Nanobody design against a bacterial cyclophilin-like domain-containing protein

Target sequence: MEGKNKINIQIGENVLTATLVENSSAEALFAMLEAGPLTIHMNDYAGMEKVGSIGKLLPTNDQHIKAKPCDLILYLGDSLVIYYESNSWNFTRLGRIEGVTQKELKMILGRGDVTAVLTPAEKETN

Starting nanobody, numbered sequentially like the target: EVQLVESGGGLVQAGGSLRLSCVASGIDISSDQLAWYRQPPGNERDWVATILEDGTKYADSVKGRFTVSRDNAKNTLYLQMNSLEPEDTATYYCWDRRSRIWGQGTLVTVSS

Predicted structure:
């Protein structure tokens, strides 16, 4: 049985766990994290998302989708987006934060900018 | 080359109205997500409004008073500001998310 890749996202004192989808974009992101932690300075945008540069251009798999709270999105191949509200656009899906509600996610993210540190997490087994 | 040029700022009395324009070149505003921001004197740039696929989002401080619209033939984004308050005093900027280009800004001063 094959498990999906998981990552940790540290924001302040909180650590969120996300499960990545199986596509070339998410695989490229995970490969970066295997080479070392990734620190992303993220801005709040439009009261719906935190967004920041990955610092590298990744493969895209854009589709017109409705991003929902807790979704992780790749925008324009170079930006990580954490949604805490909904938005529809041409996005590449990367994964989803697990184990928290929208309300809990918004509390962890807070107002304004955040710094996110991404690392690999232990894969879900079998 | 993407350029955004704001205009329409000026001095207005509290309770008054003003319409700002953002003329775009190098992009087609009908196919992009554009936003208005403002920077009050001595403060950081604050988000005001964003035009999205399924409507427009507004900051709480401006809801019901400000309205975003666009004229595709003129490639121009507008911000209609009504019931202006002294706290609305700021330099107003438009921003294109896809190109990440800012305009140069237009100053709005609201006096009591």
């Amino acid at each position: 049985m094959e498990g999906k890749n998981k990552i940790n996202i540290q924001i302040g004192e909180n650590v969120l766990t996300a499960t990545l989808v199986e596509n070339s974009s998410a695989e490229a992101l995970f490969a970066m994290l295997e080479a070392g932690p990734l620190t992303i300075h993220m801005n709040d945008y439009a009261g719906m998302e935190k967004v920041g540069s990955i610092g590298k251009l990744l493969p895209t798999n854009d589709q017109h989708i409705k991003a929902k709270p807790c979704d992780l999105i790749l925008y324009l191949g170079d930006s990580l987006v954490i949604y805490y509200e909904s938005n529809s656009w041409n996005f590449t899906r990367l994964g989803r934060i697990e184990g928290v509600t929208q309300k809990e996610l918004k509390m962890i993210l807070g107002r304004g900018d955040v710094t996110a540190v991404l690392t690999p997490a232990e894969k879900e087994t079998n | 080359e993407v350029q955004l040029v704001e205009s329409g700022g000026g001095l207005v009395q509290a309770g008054g109205s003003l319409r700002l324009s953002c003329v775009a070149s190098g992009i087609d505003i009908s196919s992009d997500q554009l936003a208005w921001y403002r920077q009050p004197p001595g403060n950081e740039r604050d988000w005001v409004a964003t035009i999205l696929e399924d409507g427009t989002k507004y900051a709480d401080s401006v809801k019901g008073r400000f309205t975003v619209s666009r004229d595709n033939a003129k490639n121009t984004l507008y911000l209609q500001m009504n019931s202006l308050e002294p706290e609305d005093t700021a330099t107003y900027y438009c921003w294109d998310r896809r190109s990440r280009i800012w305009g140069q800004g237009t100053l709005v001063t609201v006096s009591s």

All structures and binding changes here came from computational prediction, not measurement.

The takeaway for the first design, A35R/R97F, was that predicted binding deteriorated sharply, with no reliable pose. In the parent, the starting nanobody, R97 of CDR3 lay against target Y45 and Y75 and formed a salt bridge with target E49, which phenylalanine cannot do. A35 of CDR1 had only grazed target Y45, so arginine may have been too large there. Either mutation could have been responsible.

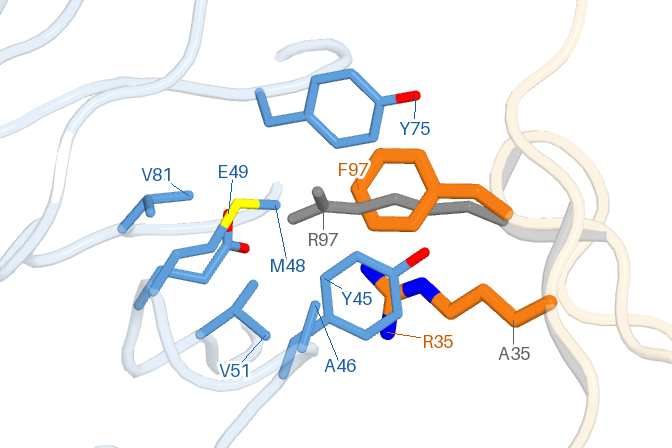
A35R/R97F overlaid on the parent's pose near target Y45, E49 and Y75, with old side chains gray, new ones orange and target residues blue. These views use one predicted model apiece and draw its polar contacts as dashes; some don't hold up in repeat predictions, and the text doesn't count them.

With T50Q/W95F, the predicted affinity fell. In CDR2, Q50 kept threonine's hydrogen bond and packing with target Y45 and also reached target A46. In CDR3, F95 still rested on that tyrosine. The contacts did not explain the loss, though phenylalanine offers less surface than tryptophan.

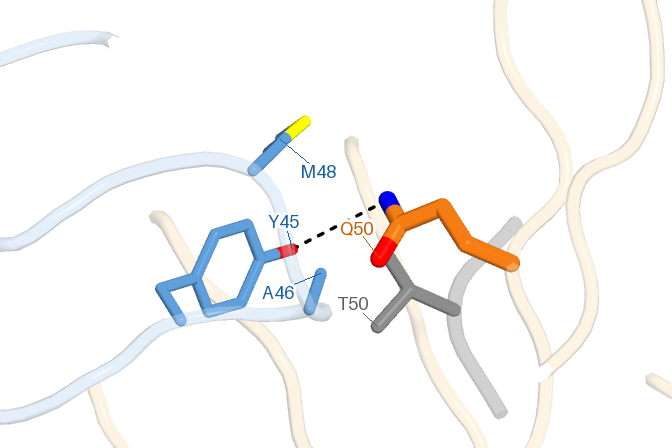
T50Q beside target Y45, A46 and M48.

Q33M/R98K versus the parent was predicted to be far weaker, and its placement was uncertain. Binder Q33 in CDR1 had leaned on target W89, and R98 in CDR3 on target L76. Methionine removed a polar amide, while lysine kept the charge in a different shape; their effects could not be separated.

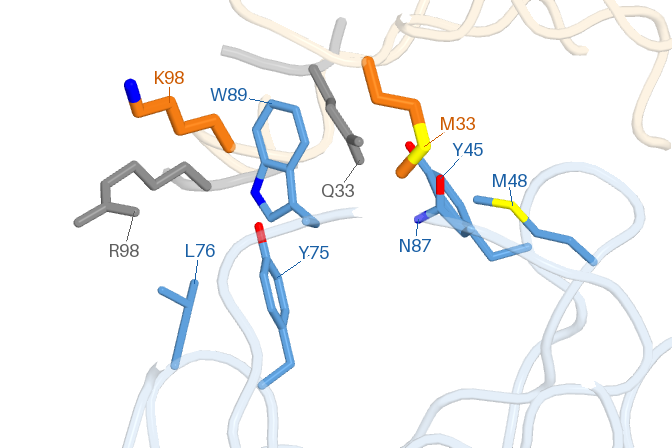
Q33M/R98K near target L76 and W89.

For this binder, R97T greatly hindered predicted binding and left no dependable pose. This single mutation isolated the arginine. Short, neutral threonine could presumably neither span target Y45 and Y75 nor pair with target E49.

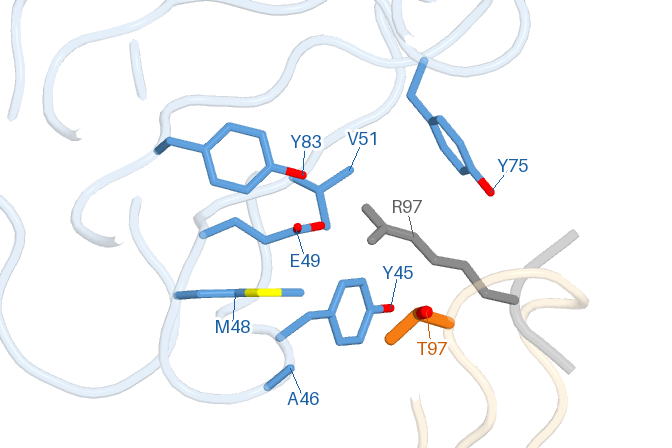
R97T near target Y45, E49 and Y75.

Against the parent, Q33E won on predicted binding by a wide margin and became the new parent. Glutamine's packing on target W89 gave way to light contacts with target Y45, M48, N87 and W89. Such faint contacts hardly explained the gain, although a carboxylate is a good partner for tyrosine and asparagine hydrogen-bond donors.

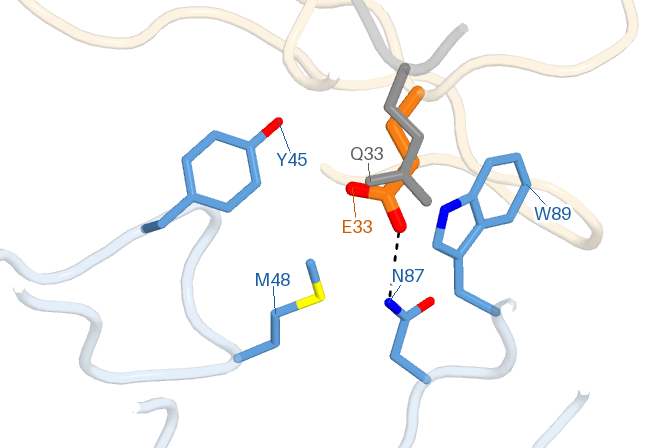
Q33E among target Y45, M48, N87 and W89.

The S31N/R97G variant was predicted to engage the target far less strongly than the parent, without a well-defined pose. S31 in CDR1 had merely brushed target W89. Glycine removed the side chain that met target Y45, E49 and Y75, making it the likelier cause given R97T.

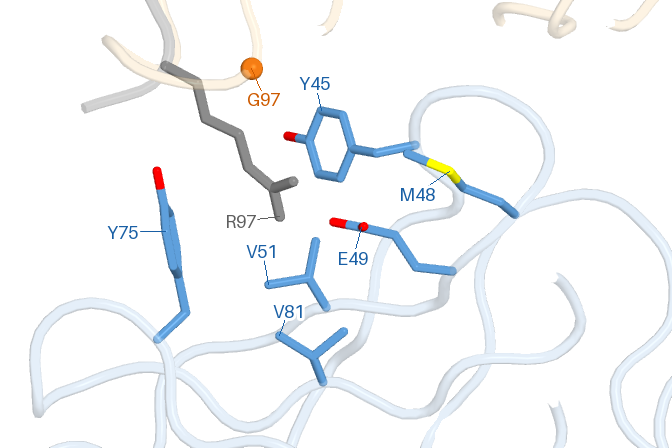
R97G near target Y45, E49 and Y75.

For W95S, the takeaway was a steep deterioration in predicted binding. Tryptophan had rested on target Y45, whereas serine made no lasting contact, and binder T50 also lost its hydrogen bond to that tyrosine. The large ring probably supported the surrounding interface as well as supplying surface.

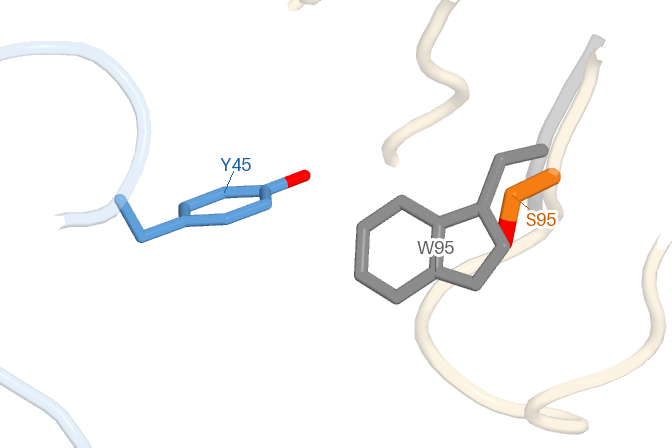
W95S beside target Y45.

With A35L, the expected affinity fell a long way, and no convincing complex emerged. Alanine had only skimmed target Y45. Since both leucine and the earlier arginine appeared in much poorer designs, this position probably had little spare room.

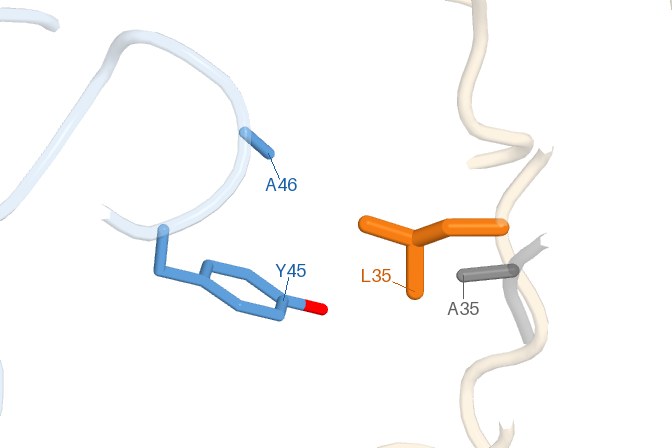
A35L near target Y45 and A46.

D32F/R97Y versus the parent came out far weaker in the prediction, with its position unresolved. D32 in CDR1 had made glancing contact with target W89. Tyrosine at 97 could in principle stack with the target's tyrosines but had no charge for target E49. The bulky F32 may also have contributed.

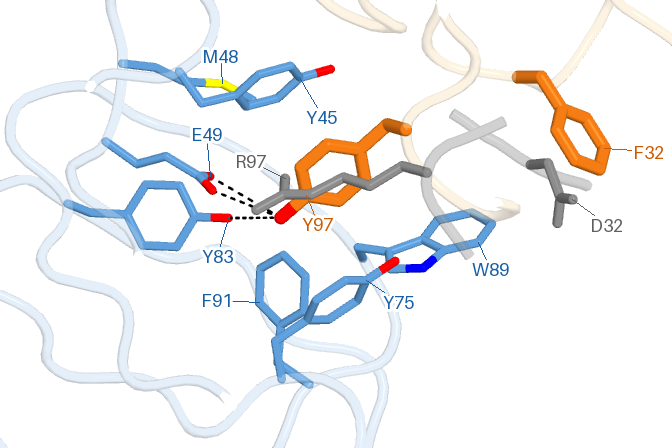
D32F/R97Y near target Y45, E49, Y75 and W89.

For this binder, R97Y/R100G severely hindered modelled binding, and the pose was unreliable. Besides R97's contacts, it gave up R100 in CDR3, which had formed a salt bridge with target D78 and a hydrogen bond with target S79. Losing two positive charges opposite acidic residues plausibly hurt, though R100's share was unknown.

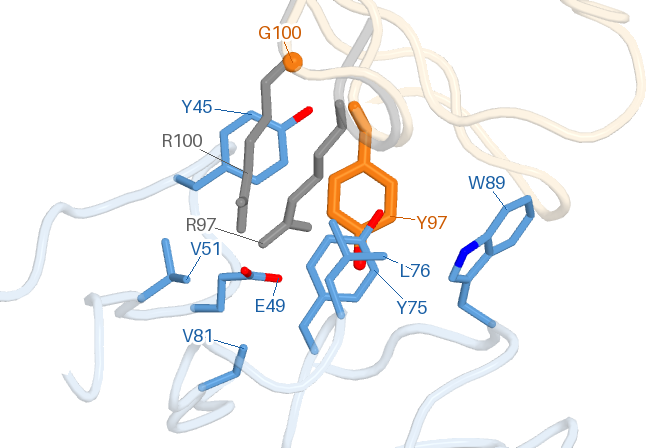
R97Y/R100G overlaid on the parent's pose near target Y45, E49, Y75 and L76.

Against the parent, E33D/R98K lost heavily on predicted binding and could not be placed with confidence. Aspartate kept the charge but may have been too short to reach target Y45 and N87. R98 had lightly touched target Y75, L76 and W89, and because its replacement by lysine also featured in an earlier loss, the cause remained ambiguous.

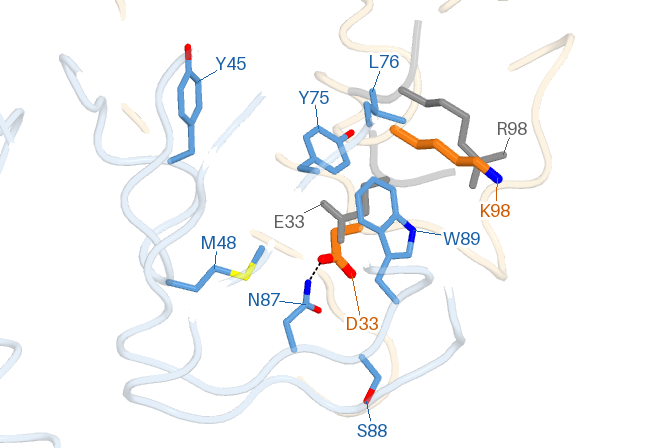
E33D/R98K near target Y45, L76, N87 and W89.

The R98A variant was expected to engage the target about as strongly as the parent and was not kept. Alanine still grazed target Y75 and L76 but no longer W89, while binder D60 gained a salt bridge with target R111. The arginine at 98 therefore seemed dispensable.

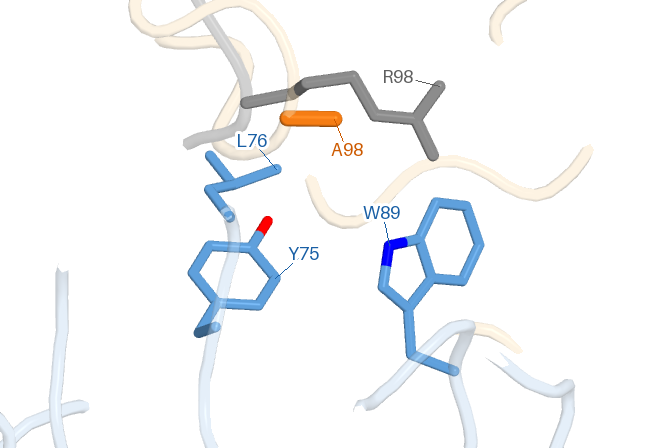
R98A near target Y75, L76 and W89.

The takeaway for D32V/E53D was that computed binding deteriorated greatly. Valine, like the aspartate before it, just brushed target W89. In CDR2, E53 had hydrogen-bonded to and lain against target H64, whereas the shorter D53 settled on target W89. Lost reach was a plausible cause, though neither mutation was tested alone.

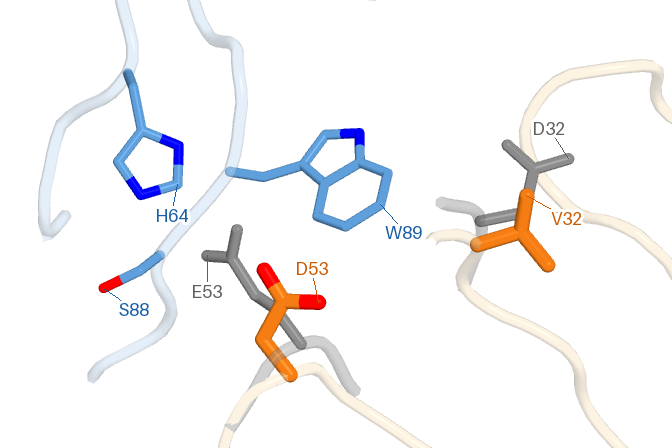
D32V/E53D near target H64, S88 and W89.

With E33M/R98L, the predicted affinity dropped steeply, and no trustworthy pose remained. Methionine removed the carboxylate near target Y45 and N87, while leucine replaced an arginine only loosely touching target Y75, L76 and W89. The tolerance for R98A pointed toward position 33, without clearing leucine.

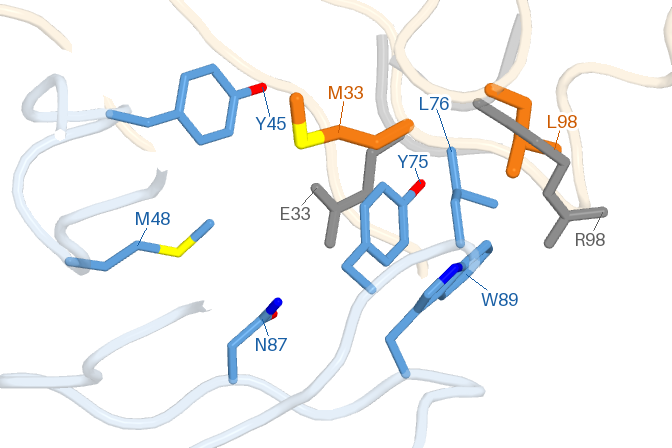
E33M/R98L overlaid on the parent's pose near target Y45, L76, N87 and W89.

D54L/R97N versus the parent was modelled as far weaker, with an uncertain binding mode. D54 in CDR2 had scarcely met target S88. Asparagine at 97 lacked the length and charge that had suited target Y45, Y75 and E49, consistent with every other replacement there.

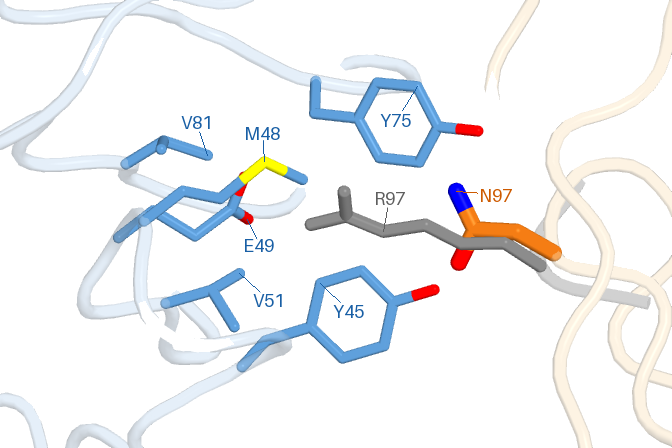
R97N overlaid on the parent's pose near target Y45, E49 and Y75.

For this binder, D54E/K57R helped predicted binding, and the design became the parent. E54 lost aspartate's faint contact with target S88 and found no stable partner. Also in CDR2, K57 had only grazed target A46, but R57 lay against target A46, M48 and E85 and hydrogen-bonded to the backbone of G47. Arginine's broad, donor-rich tip offered a plausible explanation, although the pair was not separated.

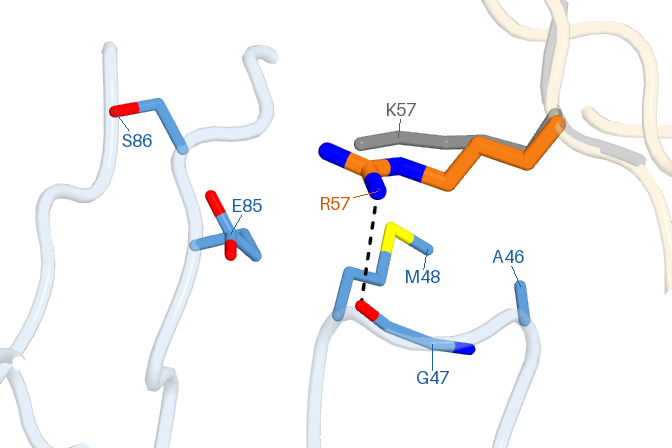
K57R against target A46, G47, M48 and E85.

Against the parent, S31D roughly tied on predicted binding and was not carried forward. Both side chains made only marginal contact with target W89, suggesting that a negative charge had little to do at this edge.

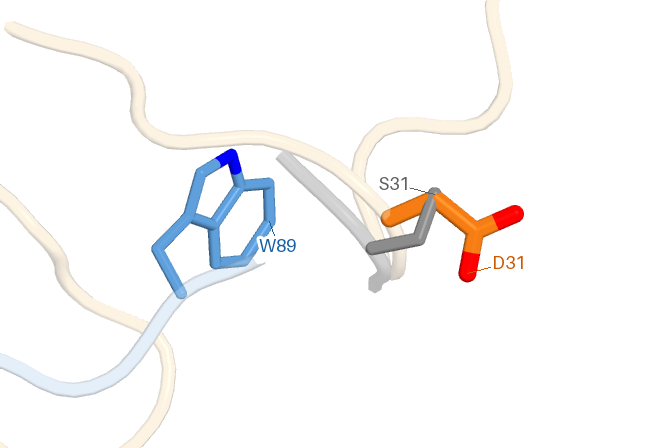
S31D beside target W89.

The S31H/R98P variant was predicted to engage the target more strongly than the parent, which it replaced. Histidine, like serine, only skimmed target W89. Proline traded arginine's light contacts with target Y75 and L76 for packing on W89. Meanwhile, binder E33 gained a hydrogen bond and packing with target Y45, and binder R100 settled against target L76. Proline suits an aromatic face and may have stiffened CDR3, but H31 could share the credit.

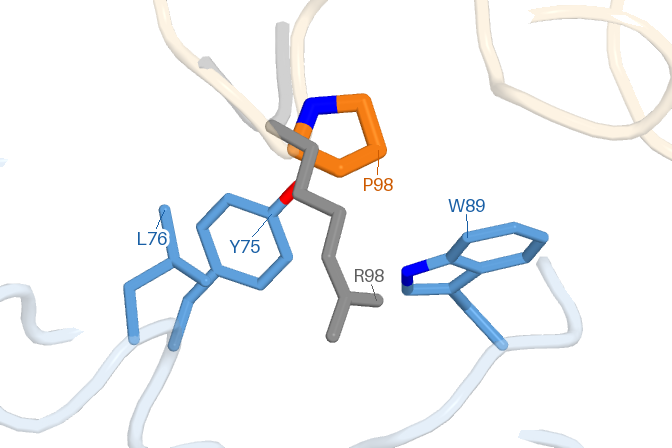
R98P near target Y75, L76 and W89.

For R57Y/R100L, the takeaway was a large deterioration in predicted binding, and the pose shifted. Y57 held none of arginine's contacts with target A46, G47 and M48. L100 left target L76, D78 and S79 for S53. Binder E33, L52 and E53 lost interactions with target N87, M48 and H64, respectively. New framework contacts, from binder Y37 to target N43 and D44 and from binder W47 to target Y45, did not compensate. One or both arginines probably helped hold the orientation.

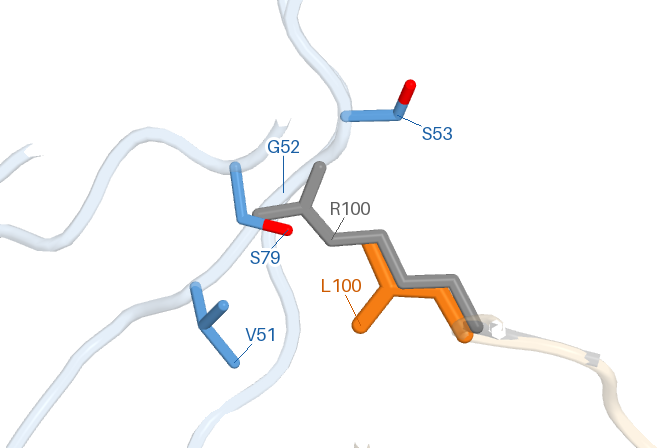
R100L near target S53 and S79, with the parent overlaid on the new pose.

The best design overall carried S31H/Q33E/D54E/K57R/R98P. It was predicted to bind far better than the starting nanobody, with a confidently modelled interface.

Final sequence: EVQLVESGGGLVQAGGSLRLSCVASGIDISHDELAWYRQPPGNERDWVATILEEGTRYADSVKGRFTVSRDNAKNTLYLQMNSLEPEDTATYYCWDRPSRIWGQGTLVTVSS

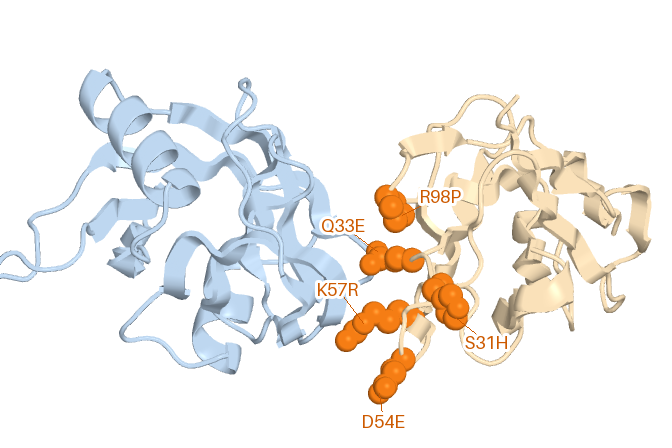
The final complex, with the target pale blue, the binder pale orange and the side chains changed from the start as orange spheres.

The predictions favored a binder that surrounded target Y45, with tryptophan at 95, threonine at 50 as a hydrogen-bond partner, and glutamate at 33 bonding to both target Y45 and N87. Arginine at 97 had the reach to meet target Y45 and Y75 and the charge for E49, and every design replacing it fared much worse. Position 35 appeared to need a small side chain.

Around that center, with evidence mostly from paired mutations, the predictions favored glutamate at 53 for target H64, proline at 98 for target W89, arginine at 57 for the target's A46 to M48 stretch, and arginine at 100 for target D78 and S79. Binder W47 and L52 supplied hydrophobic contact with target A46 and M48 but were never varied, while position 31 seemed tolerant. The changes to avoid were replacing R97, shrinking W95 and enlarging A35 and, less certainly, shortening the glutamates at 33 and 53, putting methionine at 33, or removing the arginines at 57 and 100.